Editing a nanobody against a GNAT family acetyltransferase

The target is a GNAT family acetyltransferase from Peptostreptococcaceae: MLIRNVKESDFEEIYSFVKTAFETAKNSTGNEREFVSEIRNKDTYIPECEFVAEKDGKIIGHVILSKLDIETDDGEVFHGVRVEQIVVAEDERDNRLGGMLICNACMMAAELGYPGAFVVGYPEYFGKFGFIETAEYDIENVSGIDDKLVLACPTCTGGFRGIKGKVNL

The starting nanobody, numbered sequentially and not by an antibody scheme: QLQLVESGGGLVQAGGSMRLSCAASGSISTSGIGWHRQAPGKQRELVAAISRGRINYDDSVKGRFTISRDNTKNTVYLQMNSLKVEDTAVYYCARIVRLASGPFYYWGQGTQVTVSS

Predicted structure:
Amino acid sequence: MLIRNVKESDFEEIYSFVKTAFETAKNSTGNEREFVSEIRNKDTYIPECEFVAEKDGKIIGHVILSKLDIETDDGEVFHGVRVEQIVVAEDERDNRLGGMLICNACMMAAELGYPGAFVVGYPEYFGKFGFIETAEYDIENVSGIDDKLVLACPTCTGGFRGIKGKVNL
Amino acid sequence: QLQLVESGGGLVQAGGSMRLSCAASGSISTSGIGWHRQAPGKQRELVAAISRGRINYDDSVKGRFTISRDNTKNTVYLQMNSLKVEDTAVYYCARIVRLASGPFYYWGQGTQVTVSS
Repeated sequence: MLIRNVKESDFEEIYSFVKTAFETAKNSTGNEREFVSEIRNKDTYIPECEFVAEKDGKIIGHVILSKLDIETDDGEVFHGVRVEQIVVAEDERDNRLGGMLICNACMMAAELGYPGAFVVGYPEYFGKFGFIETAEYDIENVSGIDDKLVLACPTCTGGFRGIKGKVNL
Repeated sequence: QLQLVESGGGLVQAGGSMRLSCAASGSISTSGIGWHRQAPGKQRELVAAISRGRINYDDSVKGRFTISRDNTKNTVYLQMNSLKVEDTAVYYCARIVRLASGPFYYWGQGTQVTVSS
């Protein structure tokens, strides 16, 4: 199994993979594959932070991030990232694969100078990868989304140190 | 928790028009808001959605239904024209939150639309 950055030659296979993964999802909108294309077309897209997991020449996992700027209470800007979407093949659903994808993306984010990552997601899943409610880092959730779903993880030690602010995801 | 209240449903003859409203208890200017419908014995399905820079329609309603948003009133509208008996359903307004693993919905209570032949 190999985790690597996405190339343009992967786009059609990623499209099909995401479509298939969400066809059985309970709350799917049917637009999840188009959502990836939308993210890639925004100025906030971080191509270095889009990864796939490959097994036997097939894509079995995908993660894509975007830039997320937060104005802190002192008028500075915190330059973070958002985990926009993570998809793991149903027969490969292993916390290790999801964790490996997120870890690779967050390590790249740290290299690029983004000290913190945010996600809107279930704490039962993302908690395994170190994501906790943003309020634990003095970041108020103003997204209009339940606090338990709005999560953050530093990409490096002390990545949230000394900041206070509001996140709207 | 953001609350959504649908109104405007009722009985209409085929070929007629109806306008549904979805009033939110707070700001929706940055939110994805959608209309879904559920016909008897069927799963809830997306009809139309509006978010910042994008409007989506189900193919079955394209050209007949129009979604719009008034951010000053925190209200989303669904204008339904050329109604068919097949459009009969409970129509739900939903705030669509994109979780990393898929969408999450804050649902309204629903409003009945009945199209008679």

Every structure and every effect on binding described here comes from computation, not experiment.

Will the target be bound less tightly after changing the binder's P to L at position 103 and Y to S at position 105?

Result: No, about equally tightly, by prediction, so the starting design remains the incumbent, the best so far. In CDR3, P103 lies against target N27, S28 and T29; leucine leaves T29 but reaches F22 and E32. S105 gives up tyrosine's contact with target T29 and hydrogen bonds to N27. These trades may cancel out.

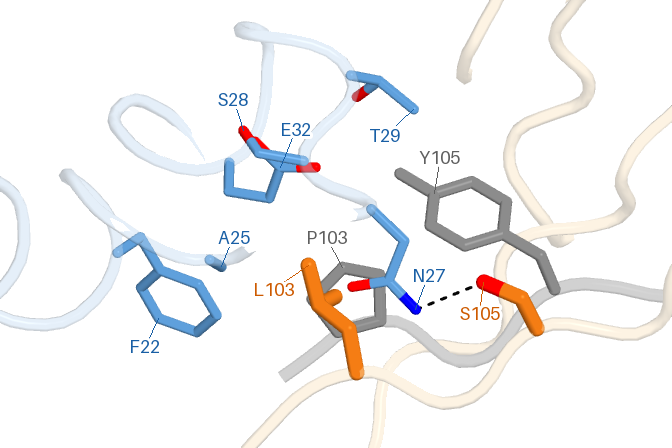
P to L at position 103 and Y to S at position 105 near target F22, N27, S28, T29 and E32, with old side chains gray, new ones orange and target residues blue. These views use one predicted model apiece and draw its polar contacts as dashes; the text follows the consensus of the predictions, so the two can differ.

Is this binder improved by Y to G at position 105?

Result: It appears not; predicted binding worsens. Glycine removes the ring resting on target N27 and T29, and no reliable complex emerges. Lost packing or a looser CDR3 backbone could be responsible.

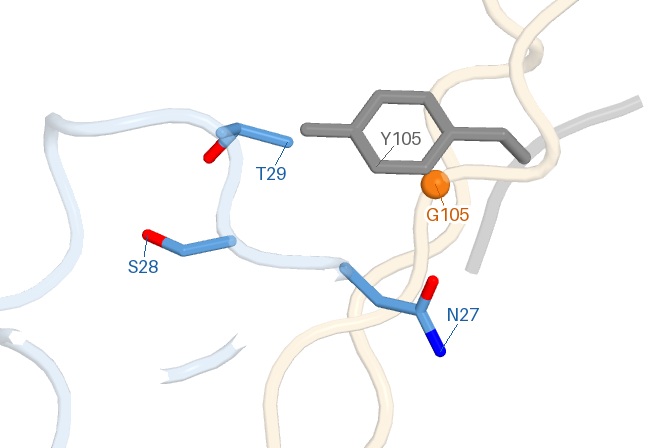
Y to G at position 105, beside target N27, S28 and T29.

Is Y to S at position 105, with Y to R at position 106, expected to enhance or reduce affinity?

Result: It is expected to reduce it. The incumbent's Y106, also in CDR3, leans on target D146 and hydrogen bonds to its backbone. Arginine might seem a natural partner for aspartate, but this variant cannot be placed confidently, and either tyrosine's loss could matter.

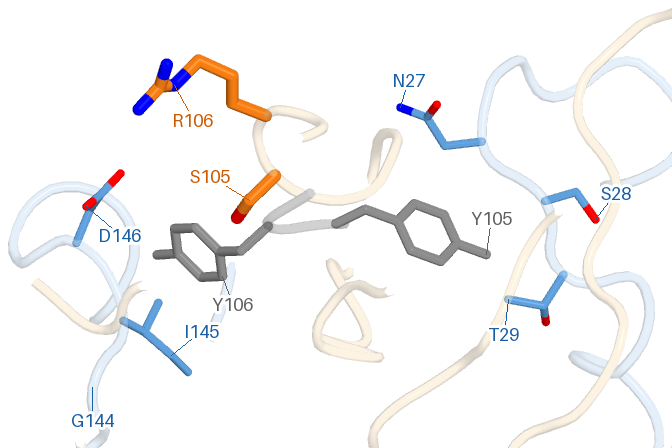
Y to S at position 105 and Y to R at position 106, laid onto the earlier design's pose near target N27, T29 and D146.

Does the variant with G to V at position 102 retain, exceed or fall short of the incumbent's binding?

Result: It is predicted to fall far short. G102 in CDR3 only grazes target F22, yet the valine variant has no dependable pose. The loop may need glycine's small size or its unusual range of backbone angles.

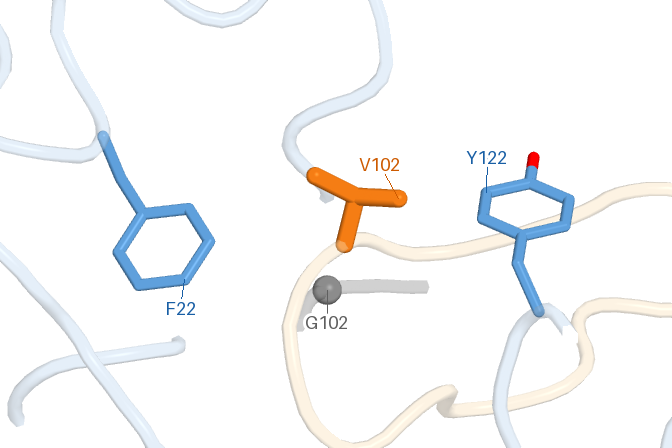
G to V at position 102, with target F22 and Y122.

Will the target be bound less tightly after A to M at position 100 together with G to V at position 102?

Result: Yes, far less tightly, in the model. A100 in CDR3 touches target F126 and makes backbone-to-backbone hydrogen bonds with I86 and V120. Methionine could crowd that close approach, but the variant's placement is uncertain, and the valine is very damaging by itself.

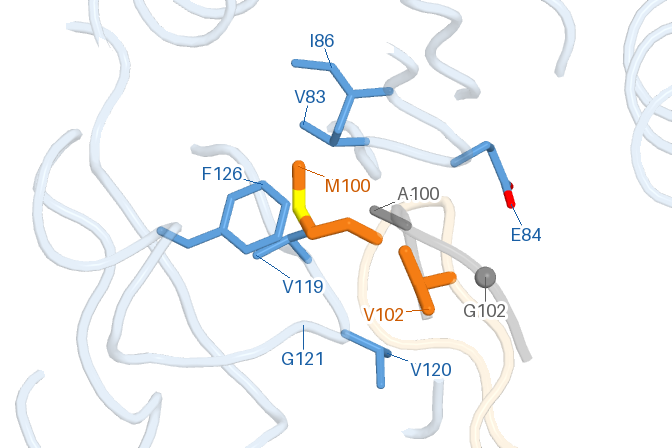
A to M at position 100 and G to V at position 102, laid onto the earlier design's pose near target I86, V120 and F126.

Is this binder improved by V to I at position 97 and Y to R at position 105?

Result: It appears not; predicted binding hardly changes, and the incumbent stays. In CDR3, I97 keeps valine's hydrophobic contact with target I145. R105 still meets target T29 and hydrogen bonds to the N27 backbone, so its long side chain may stand in for tyrosine.

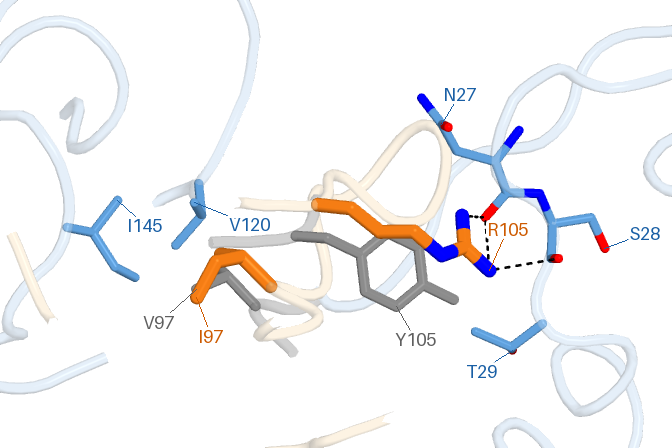
V to I at position 97 and Y to R at position 105, with target N27, T29 and I145.

Is N to G at position 56, with Y to H at position 105, expected to raise or lower affinity?

Result: It is expected to lower it. N56 in CDR2 just brushes target N31, while Y105 offers target N27 and T29 a larger ring than histidine has. Without a trustworthy pose, contacts cannot say which edit costs more.

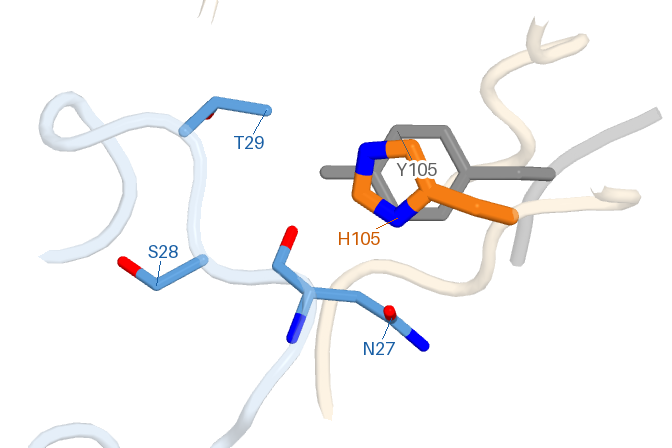
Y to H at position 105, beside target N27, S28 and T29.

Does the variant with L to W at position 99 match, exceed or fall short of the incumbent?

Result: Its computed binding falls far short. L99 in CDR3 nestles against target V120, G121 and Y122. Tryptophan is also hydrophobic but yields no convincing complex, which suggests it is too bulky for this spot.

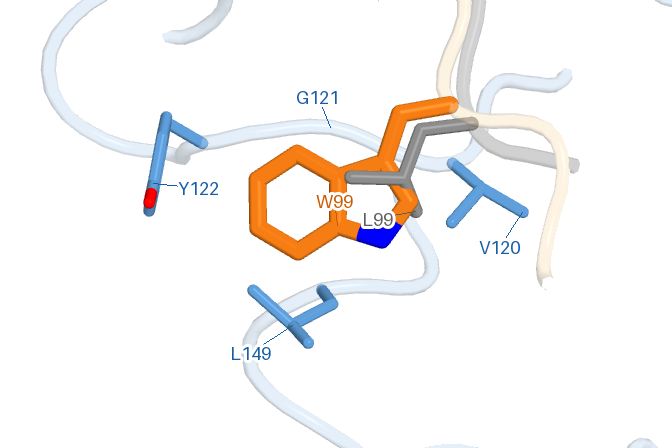
L to W at position 99, with target V120, G121, Y122 and L149.

Will the target be bound less tightly after N to F at position 56 and Y to K at position 106?

Result: Yes, less tightly, by prediction. The edits put a ring near target N31 and remove the one lying on target D146; the new contacts are uncertain. A positive charge at binder position 106 again accompanies a loss, though again alongside another edit.

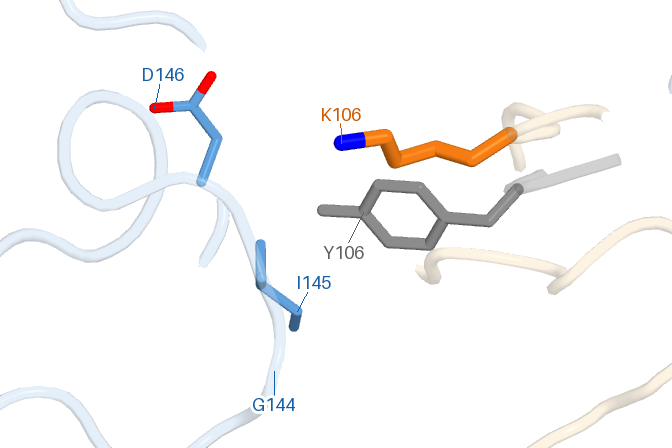
Y to K at position 106, near target G144, I145 and D146.

Is this binder improved by S to F at position 51 and P to L at position 103?

Result: It appears so; predicted binding improves, and this variant becomes the incumbent. In CDR2, S51 has no steady partner, whereas F51 reaches target T29. L103 keeps only target S28 of proline's contacts. Nearby, binder R52 now meets target F35 and forms a salt bridge with E38. The larger side chain may help CDR2 engage, but neither edit is tested alone.

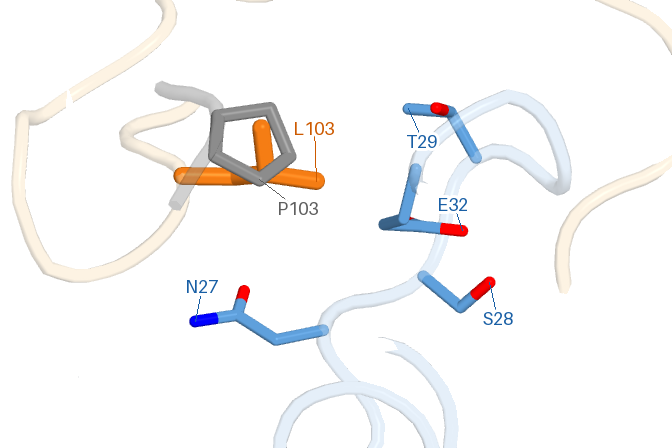
P to L at position 103, with target N27, S28, T29 and E32.

Is S to Y at position 31, with G to V at position 53, expected to enhance or reduce affinity?

Result: It is expected to do neither, so the pair is dropped. Position 31 in CDR1 and position 53 in CDR2 make no lasting target contact before or after. Binder R52 slips off target F35, and binder I96 off target T29, at no evident cost.

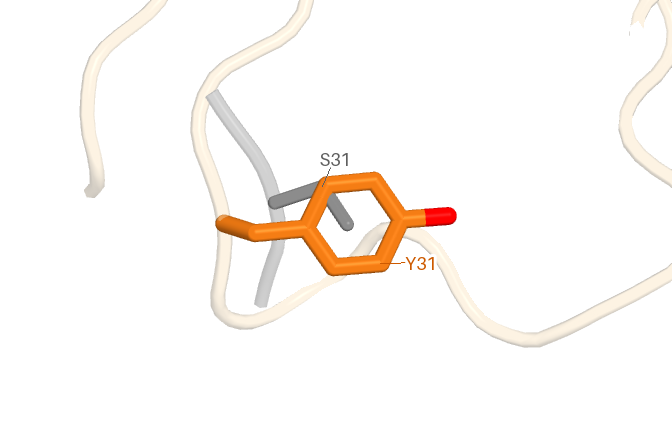
S to Y at position 31, with no target residue close enough to draw.

Does the variant with Y to T at position 105 retain, exceed or fall short of the incumbent's binding?

Result: It falls short in the model. In this incumbent, Y105 only skims target N27. Threonine gains a hydrogen bond there, while target T29 loses binder F51 and picks up binder A49. That rearrangement may outweigh the new bond.

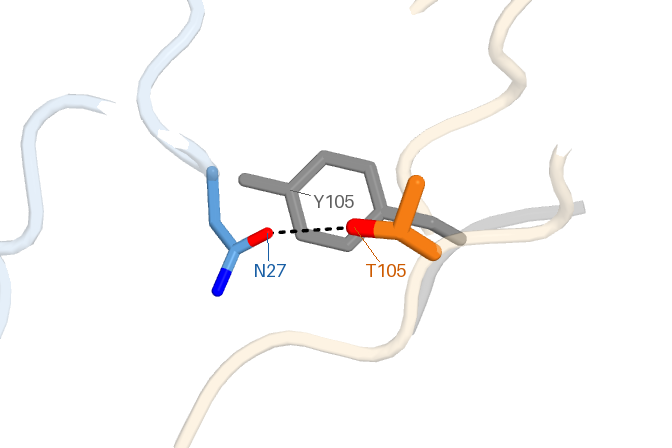
Y to T at position 105, beside target N27.

Will the target be bound less tightly after S to Y at position 31 and R to S at position 52?

Result: No, more tightly, by prediction, and both edits join the incumbent. Y31 still has no steady partner. R52 lies on target F35 and pairs with E38, but also sits near the target's positive K42; serine barely reaches E38. Relief from that repulsion may repay the lost salt bridge, though a contribution from Y31 cannot be excluded.

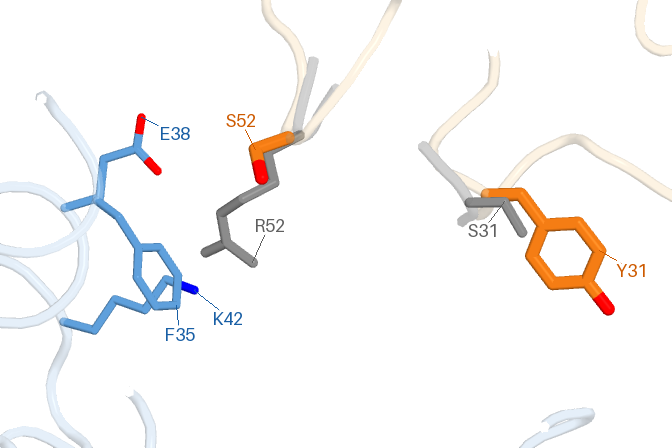
R to S at position 52 and S to Y at position 31, with target F35, E38 and K42.

Is this binder improved by I to V at position 28 and G to V at position 53?

Result: It appears not; computed binding worsens. Neither position 28 in CDR1 nor position 53 in CDR2 holds a target contact before or after, so contacts do not explain the loss.

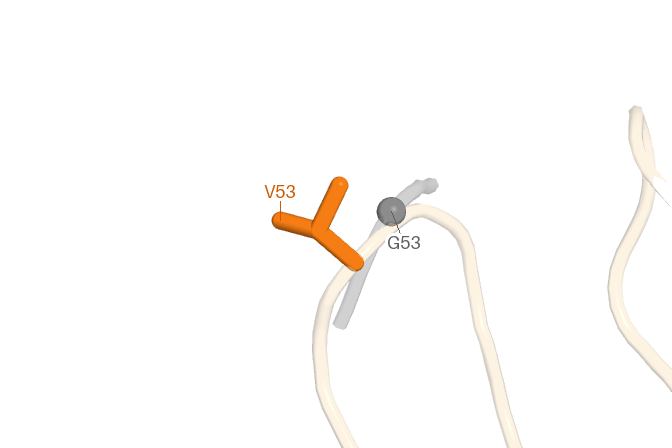
G to V at position 53, with no target residue close enough to draw.

Is V to L at position 97 expected to enhance or reduce affinity?

Result: It is expected to reduce it sharply. Leucine still touches target I145, but binder R95 loses its hydrogen bond to the target's G144 backbone, and binder Y106 loses its hydrogen bonds to target D146. Valine and the previously tolerated isoleucine both branch next to the backbone. Leucine branches farther out and may push its neighbours out of position.

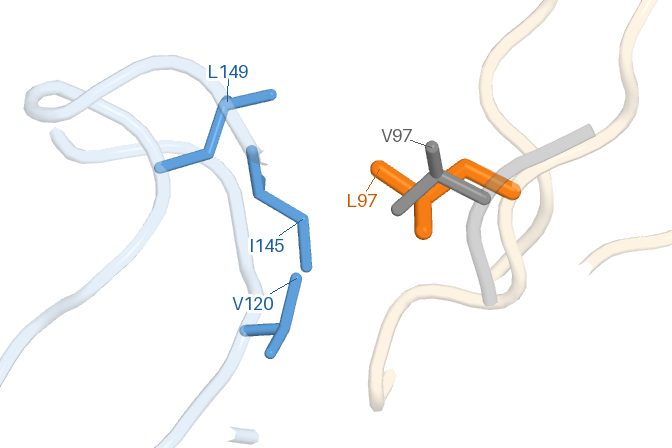
V to L at position 97, with target V120, I145 and L149.

Does the variant with R to Q at position 54 and I to D at position 96 match, exceed or fall short of the incumbent?

Result: Its predicted binding falls far short. R54 in CDR2 rests on target E34 and forms a salt bridge with E38, which neutral glutamine cannot make. I96 in CDR3 hardly contacts target T29, but a charge replacing this hydrophobic residue could unsettle the loop. No reliable pose distinguishes these explanations.

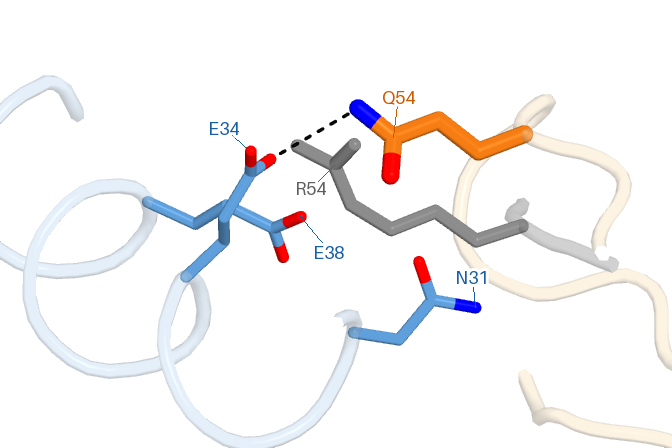
R to Q at position 54, near target N31, E34 and E38.

Will the target be bound less tightly after R to S at position 54?

Result: No, more tightly, in the model, making this the incumbent. Serine gives up target E34 and E38 and hydrogen bonds to target N31 through both backbone and side chain. A short polar residue apparently suits this site. Since the salt bridge is dispensable here, its loss alone seems unlikely to explain the previous variant.

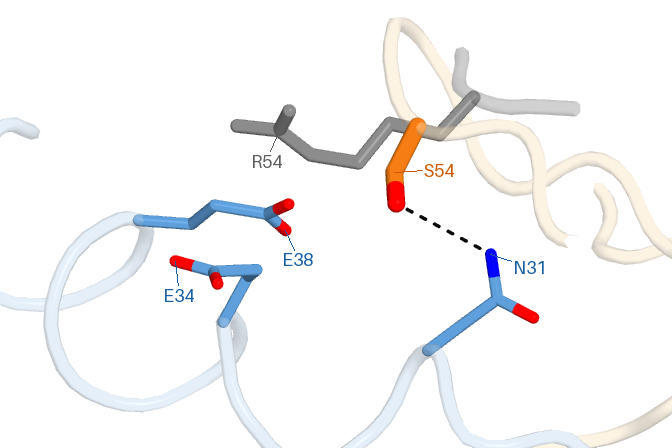
R to S at position 54, near target N31, E34 and E38.

This last variant is the best overall, with far better predicted binding than the start. It carries S to Y at position 31, S to F at position 51, R to S at positions 52 and 54, and P to L at position 103.

Its sequence is: QLQLVESGGGLVQAGGSMRLSCAASGSISTYGIGWHRQAPGKQRELVAAIFSGSINYDDSVKGRFTISRDNTKNTVYLQMNSLKVEDTAVYYCARIVRLASGLFYYWGQGTQVTVSS

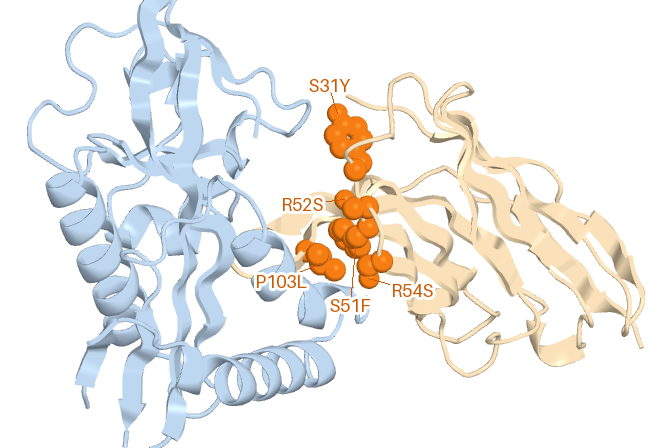
The final complex, with the target pale blue, the binder pale orange and side chains that differ from the start as orange spheres.

What does this target want? The predictions favor a closely fitted CDR3: a compact, branched residue at 97 against target I145, leucine at 99 against target V120 to Y122, and glycine at 102. The best design keeps A100 backbone-bonded to target I86 and V120, R95 bonded to target G144, and R98 paired with target E84. Aromatic side chains complete the loop, with F104 on target Y122 and L149, Y105 on target N27, and Y106 on target D146.

Around that core, they favor hydrophobic F51 and L103 as a pair, the first finally resting on target N31 and F35 and the second on target S28, T29 and E32. They also favor small polar side chains at binder positions 52 and 54, with N56 kept to bond to the target's T29 backbone. They argue against tryptophan at 99, valine at 102, leucine at 97 and glycine or threonine at 105. Less certainly, since only paired edits test them, they disfavor methionine at 100, aspartate at 96 and a positive charge at 106.